# Shaping an antibody against a FeoB GTPase domain

The target is a FeoB small GTPase domain-containing protein from Bacillales, and the binder is an antibody Fv. All structures and binding outcomes here are computed predictions, with nothing measured in an assay.

Target sequence: MTQSYCILGNPNVGKTSLFNALTGSYEYIGNWSGVTVEKKVGKLKDNVGDLVDLPGIYDLSPISKDETVVTDYLMSTSFTGMINIIDACQLKRNLNLTIQLMELNKPTIIGLNM

Starting design: VH: QVQLKQSDAELVKPGASVKISCKASGYTFTSSLMHWVKQKPEQGLDWIGYIYPRYGNTKYNEKFKDKVTLTADKSSSTASMHLNSLTSEDSAVYFCKRQRGPLEYWGQGTTLTVSS VL: DILMTQSHKFMSTSVGDRVSITCKASQDILHFLAWYQQKPGRSPKVLIYSADNRYTGVPDRFTGSGSGTDFTLTISNVQSEDLTDYFCQQQFNYPWTFGVGTKLELK

Folding the sequences together gives this model.
């Protein structure tokens, strides 16, 4: 069975570095439909599945193009689980998104970045 | 249990407008997307668009953007599709579909017949 | 728009047989493909999501495979209730698009 994960968090929390560390190669690089927001899908190491790189956002309200992409993906797409990266130095701001993500009732790994 | 009850079949004249409704129950209406799909015999299925009831935002297939307006009424848990300037090409069965990840629940369909 | 092609509109089979229905995408859609079954006068029913994940309650005889551009729905040990319409849908990019379907008929 194909396993699919997504990675997300607030802007500038080190998501790109973790994405690169978790993946061995890209399966796809392009744009999300109808917008100039980069879409990256990587192959997870140890043949676990794929990892979808979602834009950095502060909450799920679809106001910006980035928030719309994330909210659309999370509500429309089947995935196994989420990796939510948070900045330990800005917990209150970061946890706003985390609380909203927990309402989706999907397996979630919290990654702390210092 | 999830239920999507669509409005009854419609027989309308060319040039008219129609509203097809989809009343949701058995889940939190604002927590899922509501998609709309058109099906003509022999021509297959066309995705029309969706509305997210929580915020009212929509996405449309370009093919339908000037034909269709999607709305959602949170107080009645009802999504609606308004079709304008009807022609015979609009005759089809229209489905609402609740989508939350892989979880799909389809309404029973509403048959629209546009005839002079 | 991503074109989904099912090359066979009709396929003939017998109860107990193994049949494979194919679907081709006009571009790489990775694994973002669903298979549906639809009986006359009824709403579509999802069988497979993400190319190879069986939806809850779908019998083991339904198997999805493929990735990229070429996808297959295989029905092993065909039952009489399986003699109906099957179509694919890509969920990679909007607008979502469907194959025109393959009707499975009794030989």

Numbering runs sequentially along each chain. Binder residues carry a VH or VL label, and all others belong to the target.

The starting design straddles two patches. Along a target helix, VH Leu33 and VH Tyr52 meet Met75, VH Tyr50 and VL Tyr94 hydrogen-bond to Asp72, and VL Trp96 rests against Ser76. Other VL loop residues cover the target's N-terminus and the strands bearing Glu27, Tyr28, Lys39 and Val41.

## Round 1

VH p.Gly101Asn on the target: a predicted improvement, and the new running best. Glycine offers only a backbone hydrogen bond to Met75. Asparagine instead lies against Ser78 and bonds to the Phe79 backbone, suggesting that an amide suits the loop beyond the helix. VH His35 also gains a bond to Ser76.

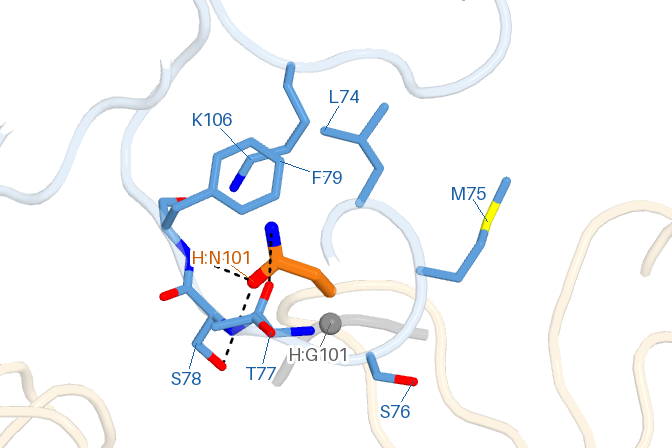
VH p.Gly101Asn near Met75, Ser78 and Phe79, with the old side chain gray, the new one orange and target residues blue. Here and below, any dashes link polar atoms that lie close in one sampled model; the text goes by what most predictions agree on, which may be fewer bonds.

## Round 2

The predicted affinity conferred by VH p.Tyr52Trp trails that of the running best. Tyrosine contacts Thr71, while tryptophan also reaches Pro62 and Met75. These added contacts do not explain the decline, and tyrosine stays.

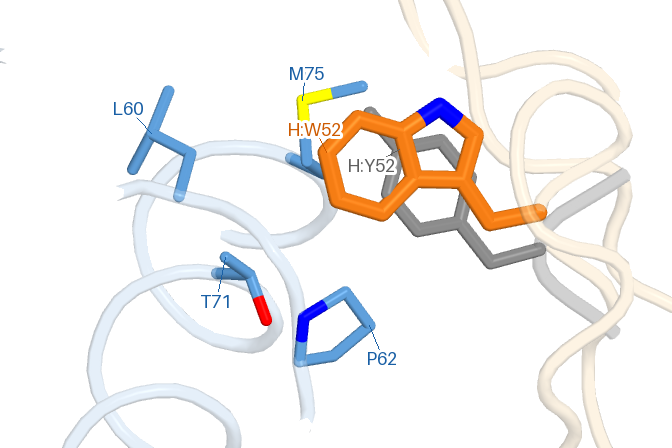
VH p.Tyr52Trp with Pro62, Thr71 and Met75.

## Round 3

A quick pass on VH p.Gln99Ala with VH p.Pro102His: the pair seems to hurt predicted binding badly. Beforehand, the glutamine bonds to the Ser76 backbone and the proline grazes Ser78 and Lys106. Afterward, the antibody cannot be placed reliably, so neither change can be singled out. Both are dropped.

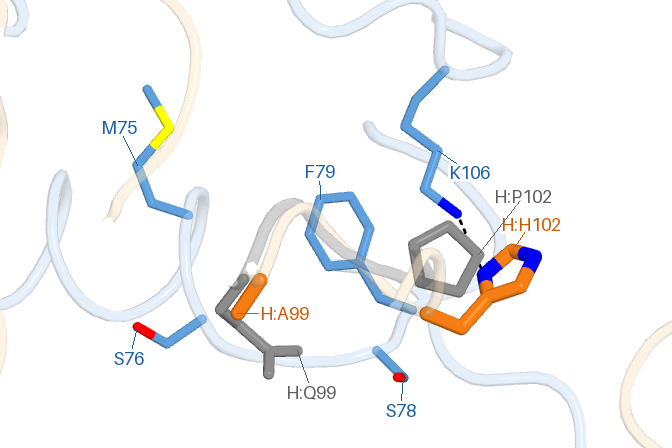
VH p.Gln99Ala and VH p.Pro102His near Ser76, Ser78 and Lys106.

## Round 4

VH p.Asn101Thr with VL p.Asn53Glu on the target: a large predicted impairment. The asparagines bond to the backbone at Phe79 and Thr2, respectively. Losing those bonds could be costly, but the variant's placement is too uncertain to tell. Both asparagines stay.

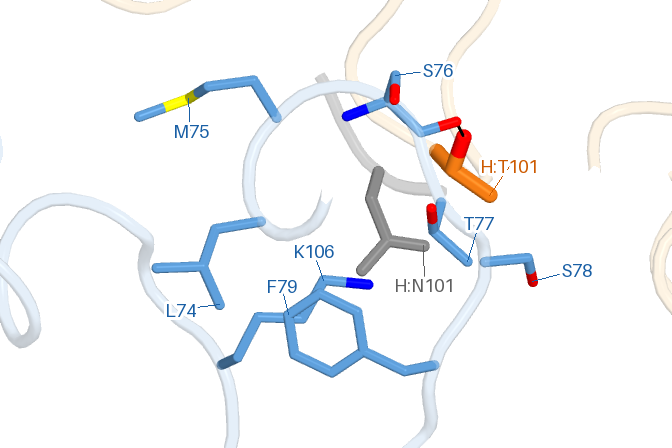
VH p.Asn101Thr beside the target's Leu74 to Phe79 stretch.

## Round 5

The modelled affinity conferred by VH p.Gln99Leu with VL p.Leu30Phe exceeds that of the running best, and both carry forward. VH Leu99 trades a hydrogen bond for packing against Met75, Ser76 and Thr77. VL Phe30 keeps leucine's contacts with Glu27 and Val41 and adds Tyr28, Lys43 and Asp50. A broad ring plausibly covers these strands better, though either change could drive the gain.

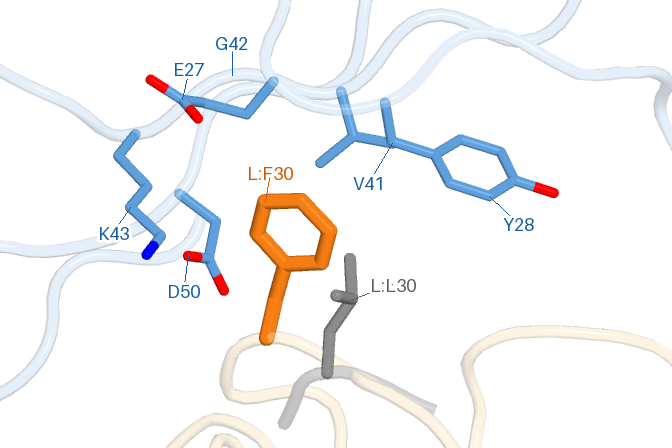
VL p.Leu30Phe with Glu27, Tyr28, Val41, Lys43 and Asp50.

## Round 6

A quick pass on VH p.Leu99Ala with VL p.Gln91Asp: the pair seems to help predicted binding, and joins the running best. Alanine gives up most of leucine's packing, and aspartate loses glutamine's bond to the Ser78 backbone.

The gains appear nearby: VH Arg100 bonds to Ser78, and VH Asn101 to the backbones of Leu74 and Met75. Smaller side chains may let this VH loop settle against the helix end. Alanine's acceptance here also casts suspicion on VH His102 in round 3, although the surrounding sequence differs.

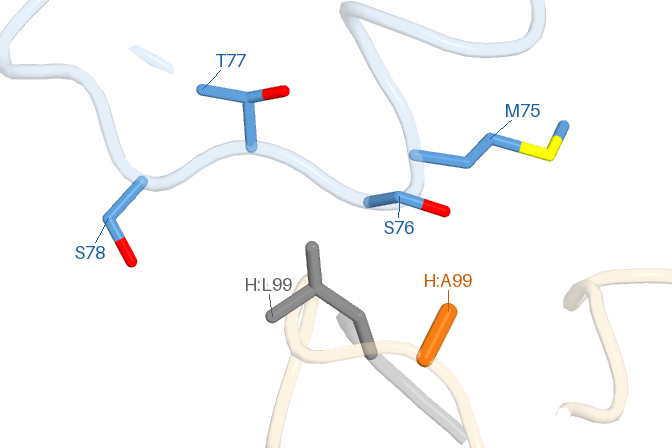
VH p.Leu99Ala with Met75, Ser76, Thr77 and Ser78.

## Round 7

VH p.Leu33Val on the target: a predicted wash, so leucine stays. Both side chains touch Met75, suggesting that either aliphatic shape serves. VH Tyr52 loses Pro62 and VH Asn101 loses its Met75 backbone bond, without evident cost.

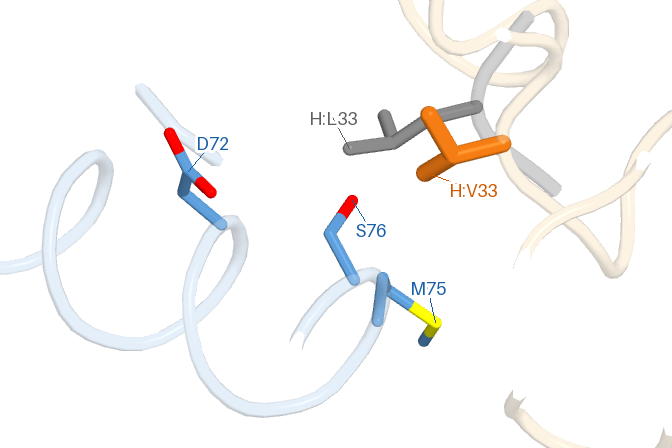
VH p.Leu33Val near Asp72, Met75 and Ser76.

## Round 8

The expected affinity conferred by VL p.Phe30Leu with VL p.Phe32Asn falls far below that of the running best. Leucine retains Glu27, Tyr28 and Val41 but lets go of Gly42, Lys43 and Asp50. VL Phe32 sits against Val52, Tyr73 and Thr77, whereas asparagine finds no lasting partner. Lost aromatic coverage is the likely cost, and both rings stay.

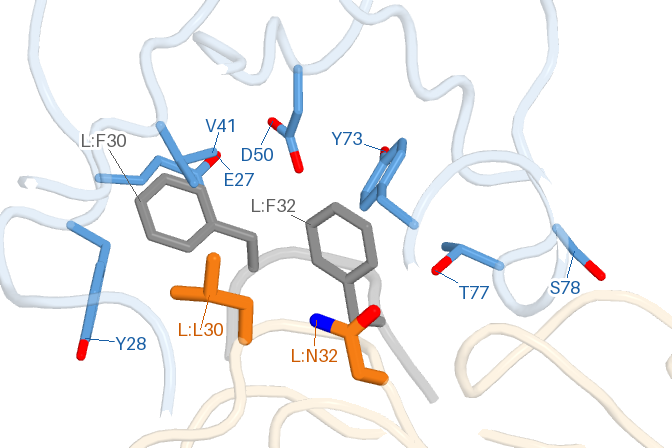
VL p.Phe30Leu and VL p.Phe32Asn with Tyr28, Val41, Tyr73 and Thr77.

## Round 9

A quick pass on VH p.Ser32Asp with VL p.Phe92Tyr: modelled binding suffers greatly, and neither is kept. VH residue 32 only brushes Met75 in either form. VL Tyr92 holds on to Lys39 but loses phenylalanine's contacts with Tyr28 and Val41. The hydroxyl may fit this patch poorly, though the new VH charge could also matter.

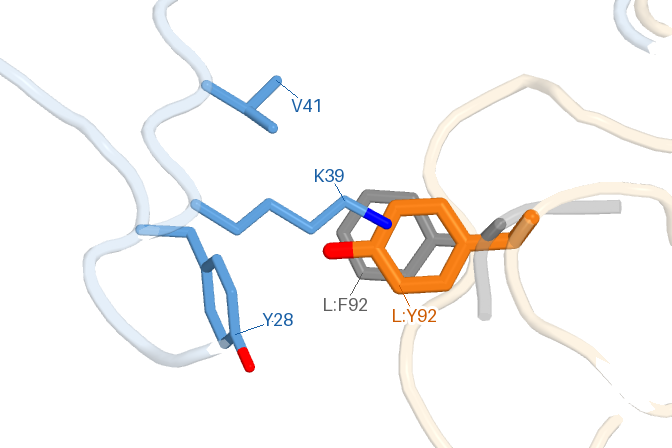
VL p.Phe92Tyr with Tyr28, Lys39 and Val41.

## Round 10

VL p.Phe32Tyr with VL p.Trp96Leu on the target: a large predicted setback, so both are discarded. Tyrosine keeps Thr77 and bonds to Ser4, but leaves Val52 and Tyr73. Leucine loses tryptophan's contact with Ser76. The new hydrogen bond apparently cannot repay the lost packing.

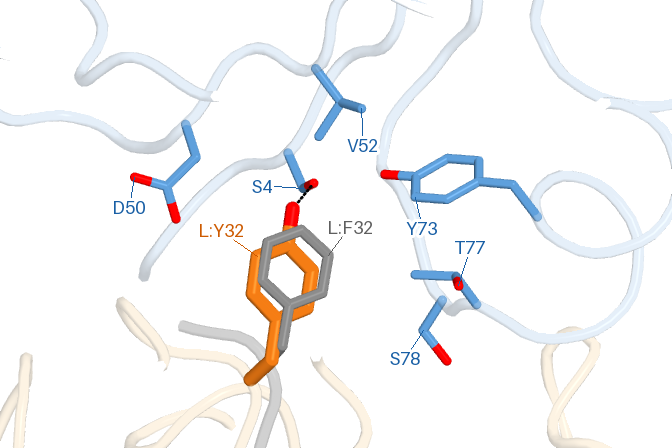
VL p.Phe32Tyr with Ser4, Val52, Tyr73 and Thr77.

## Round 11

The computed affinity conferred by VL p.Phe30Ile with VL p.Asp52Phe trails far behind that of the running best, which stands. Isoleucine retains only Glu27 and Val41 from the ring's footprint. VL Phe52 touches Thr2 but loses aspartate's hydrogen bonds there, along with the Met1 contact. Each change plausibly removes chemistry suited to its site.

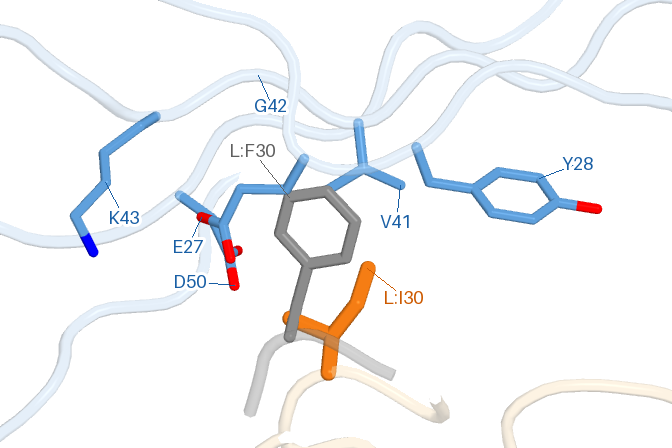
VL p.Phe30Ile with Glu27, Tyr28, Val41 and Lys43.

## Round 12

A quick pass on VH p.Lys59Tyr with VL p.Asp52Glu: the pair seems to weaken predicted binding, and is set aside. Tyrosine replaces lysine's bond to the Ser33 backbone with packing against Ser33 and Gly34. Glutamate keeps the Thr2 backbone bond but loses the side-chain bond and the Met1 contact, hinting that length matters even when charge is preserved.

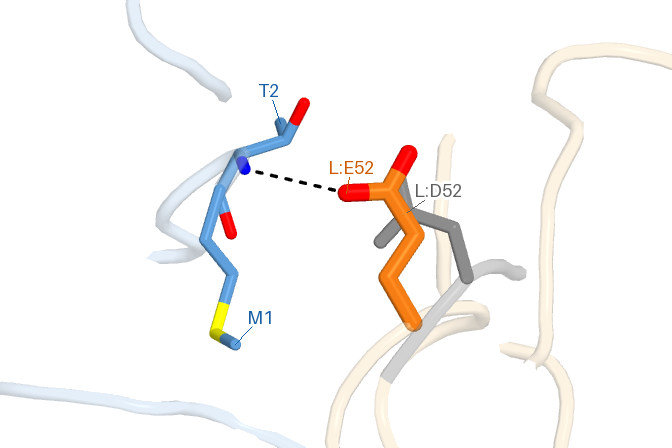
VL p.Asp52Glu with Met1 and Thr2.

## Round 13

VL p.Ser50Asn with VL p.Asn93Pro on the target: a large predicted impairment, so neither carries forward. VL Asn50 bonds to the backbone of Ser78, a residue serine only skims. Proline touches Ser33 but cannot reproduce the bonds from VL Asn93 to Tyr28 and Lys39. The antibody shifts and VH Tyr52 loses Pro62 and Thr71, so the cost may extend beyond the changed sites.

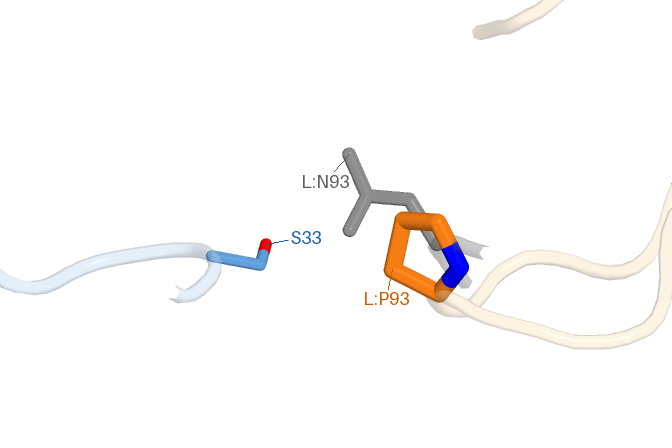
VL p.Asn93Pro near Ser33, with the old binder overlaid on the new pose.

## Round 14

The predicted affinity conferred by VH p.Tyr50Asp with VH p.Asn101Lys lies far below that of the running best, and both are dropped. Aspartate loses tyrosine's packing and hydrogen bond with Asp72, and may repel it. Lysine still touches Met75 but forfeits asparagine's bonds to Lys106 and the Leu74, Met75 and Thr77 backbones. A new salt bridge from VH Lys59 to Asp72 does not rescue the pair.

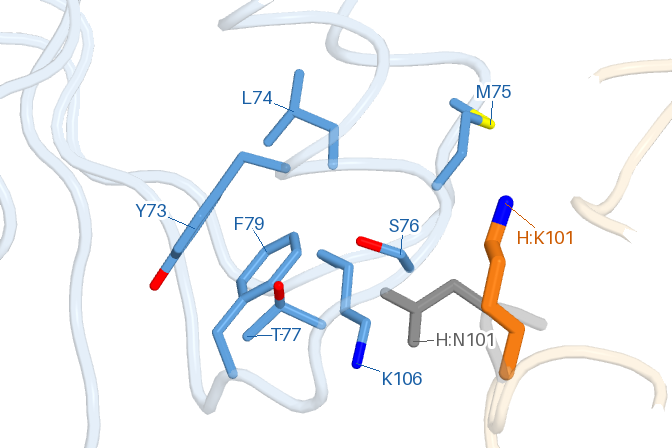
VH p.Asn101Lys with Leu74, Met75, Thr77 and Lys106.

## Round 15

A quick pass on VH p.Asn57Asp with VH p.Ala99Val: computed binding seems to suffer, so neither is kept. VH residue 57 stays at the fringe of Pro62 and Thr68. Valine contacts Ser76 more fully than alanine, but VH Arg100 loses its Ser78 bond and VH Asn101 its Leu74 bond. Extra bulk may displace the loop, consistent with round 6, though neither round isolates the effect.

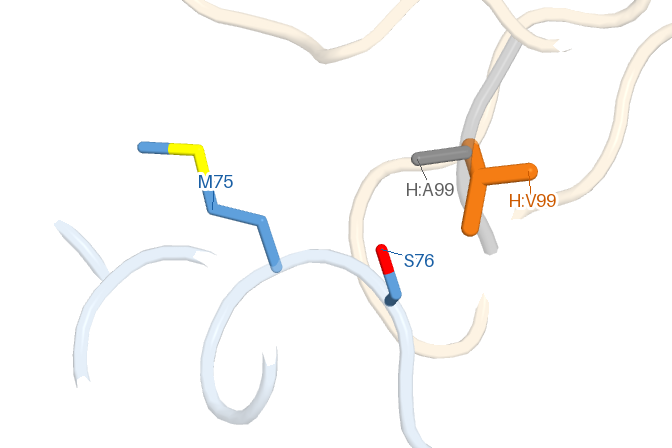
VH p.Ala99Val with Met75 and Ser76.

## The final design

The overall best comes from round 6. Relative to the start, it carries VH p.Gln99Ala, VH p.Gly101Asn, VL p.Leu30Phe and VL p.Gln91Asp. Its predicted binding is far better, with moderate confidence in the modelled interface.

Final design: VH: QVQLKQSDAELVKPGASVKISCKASGYTFTSSLMHWVKQKPEQGLDWIGYIYPRYGNTKYNEKFKDKVTLTADKSSSTASMHLNSLTSEDSAVYFCKRARNPLEYWGQGTTLTVSS VL: DILMTQSHKFMSTSVGDRVSITCKASQDIFHFLAWYQQKPGRSPKVLIYSADNRYTGVPDRFTGSGSGTDFTLTISNVQSEDLTDYFCQQDFNYPWTFGVGTKLELK

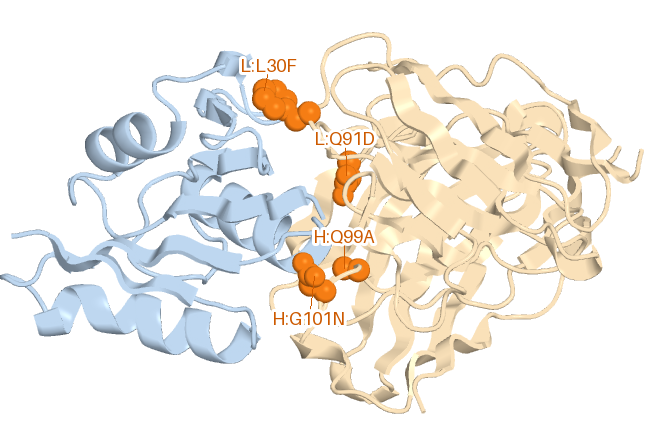
The final complex, with the target pale blue, the binder pale orange and side chains that differ from the start as orange spheres.

## What this target wants

At the helix end, the predictions favor a compact amide that can bond to target backbone: VH Asn101 is the only gain traced to a single change. Small VH Ala99, paired with VL Asp91, appears to give that loop room. Along the helix, the favored design sets VH Tyr50 and VL Tyr94 against Asp72, and VL Trp96 against Ser76. Tyrosine beats tryptophan at VH 52, while VH 33 accepts leucine or valine.

Across the strands, the predictions favor phenylalanine at VL 30, 32 and 92. Short polar side chains complete the interface, with VL Asp52 bonding to Thr2 and VL Asn93 to Tyr28 and Lys39.

They disfavor shrinking those phenylalanines or adding hydroxyls to them, crowding the VH loop, and replacing established hydrogen-bond partners. These warnings come from paired changes, so the blame at any one position remains an inference.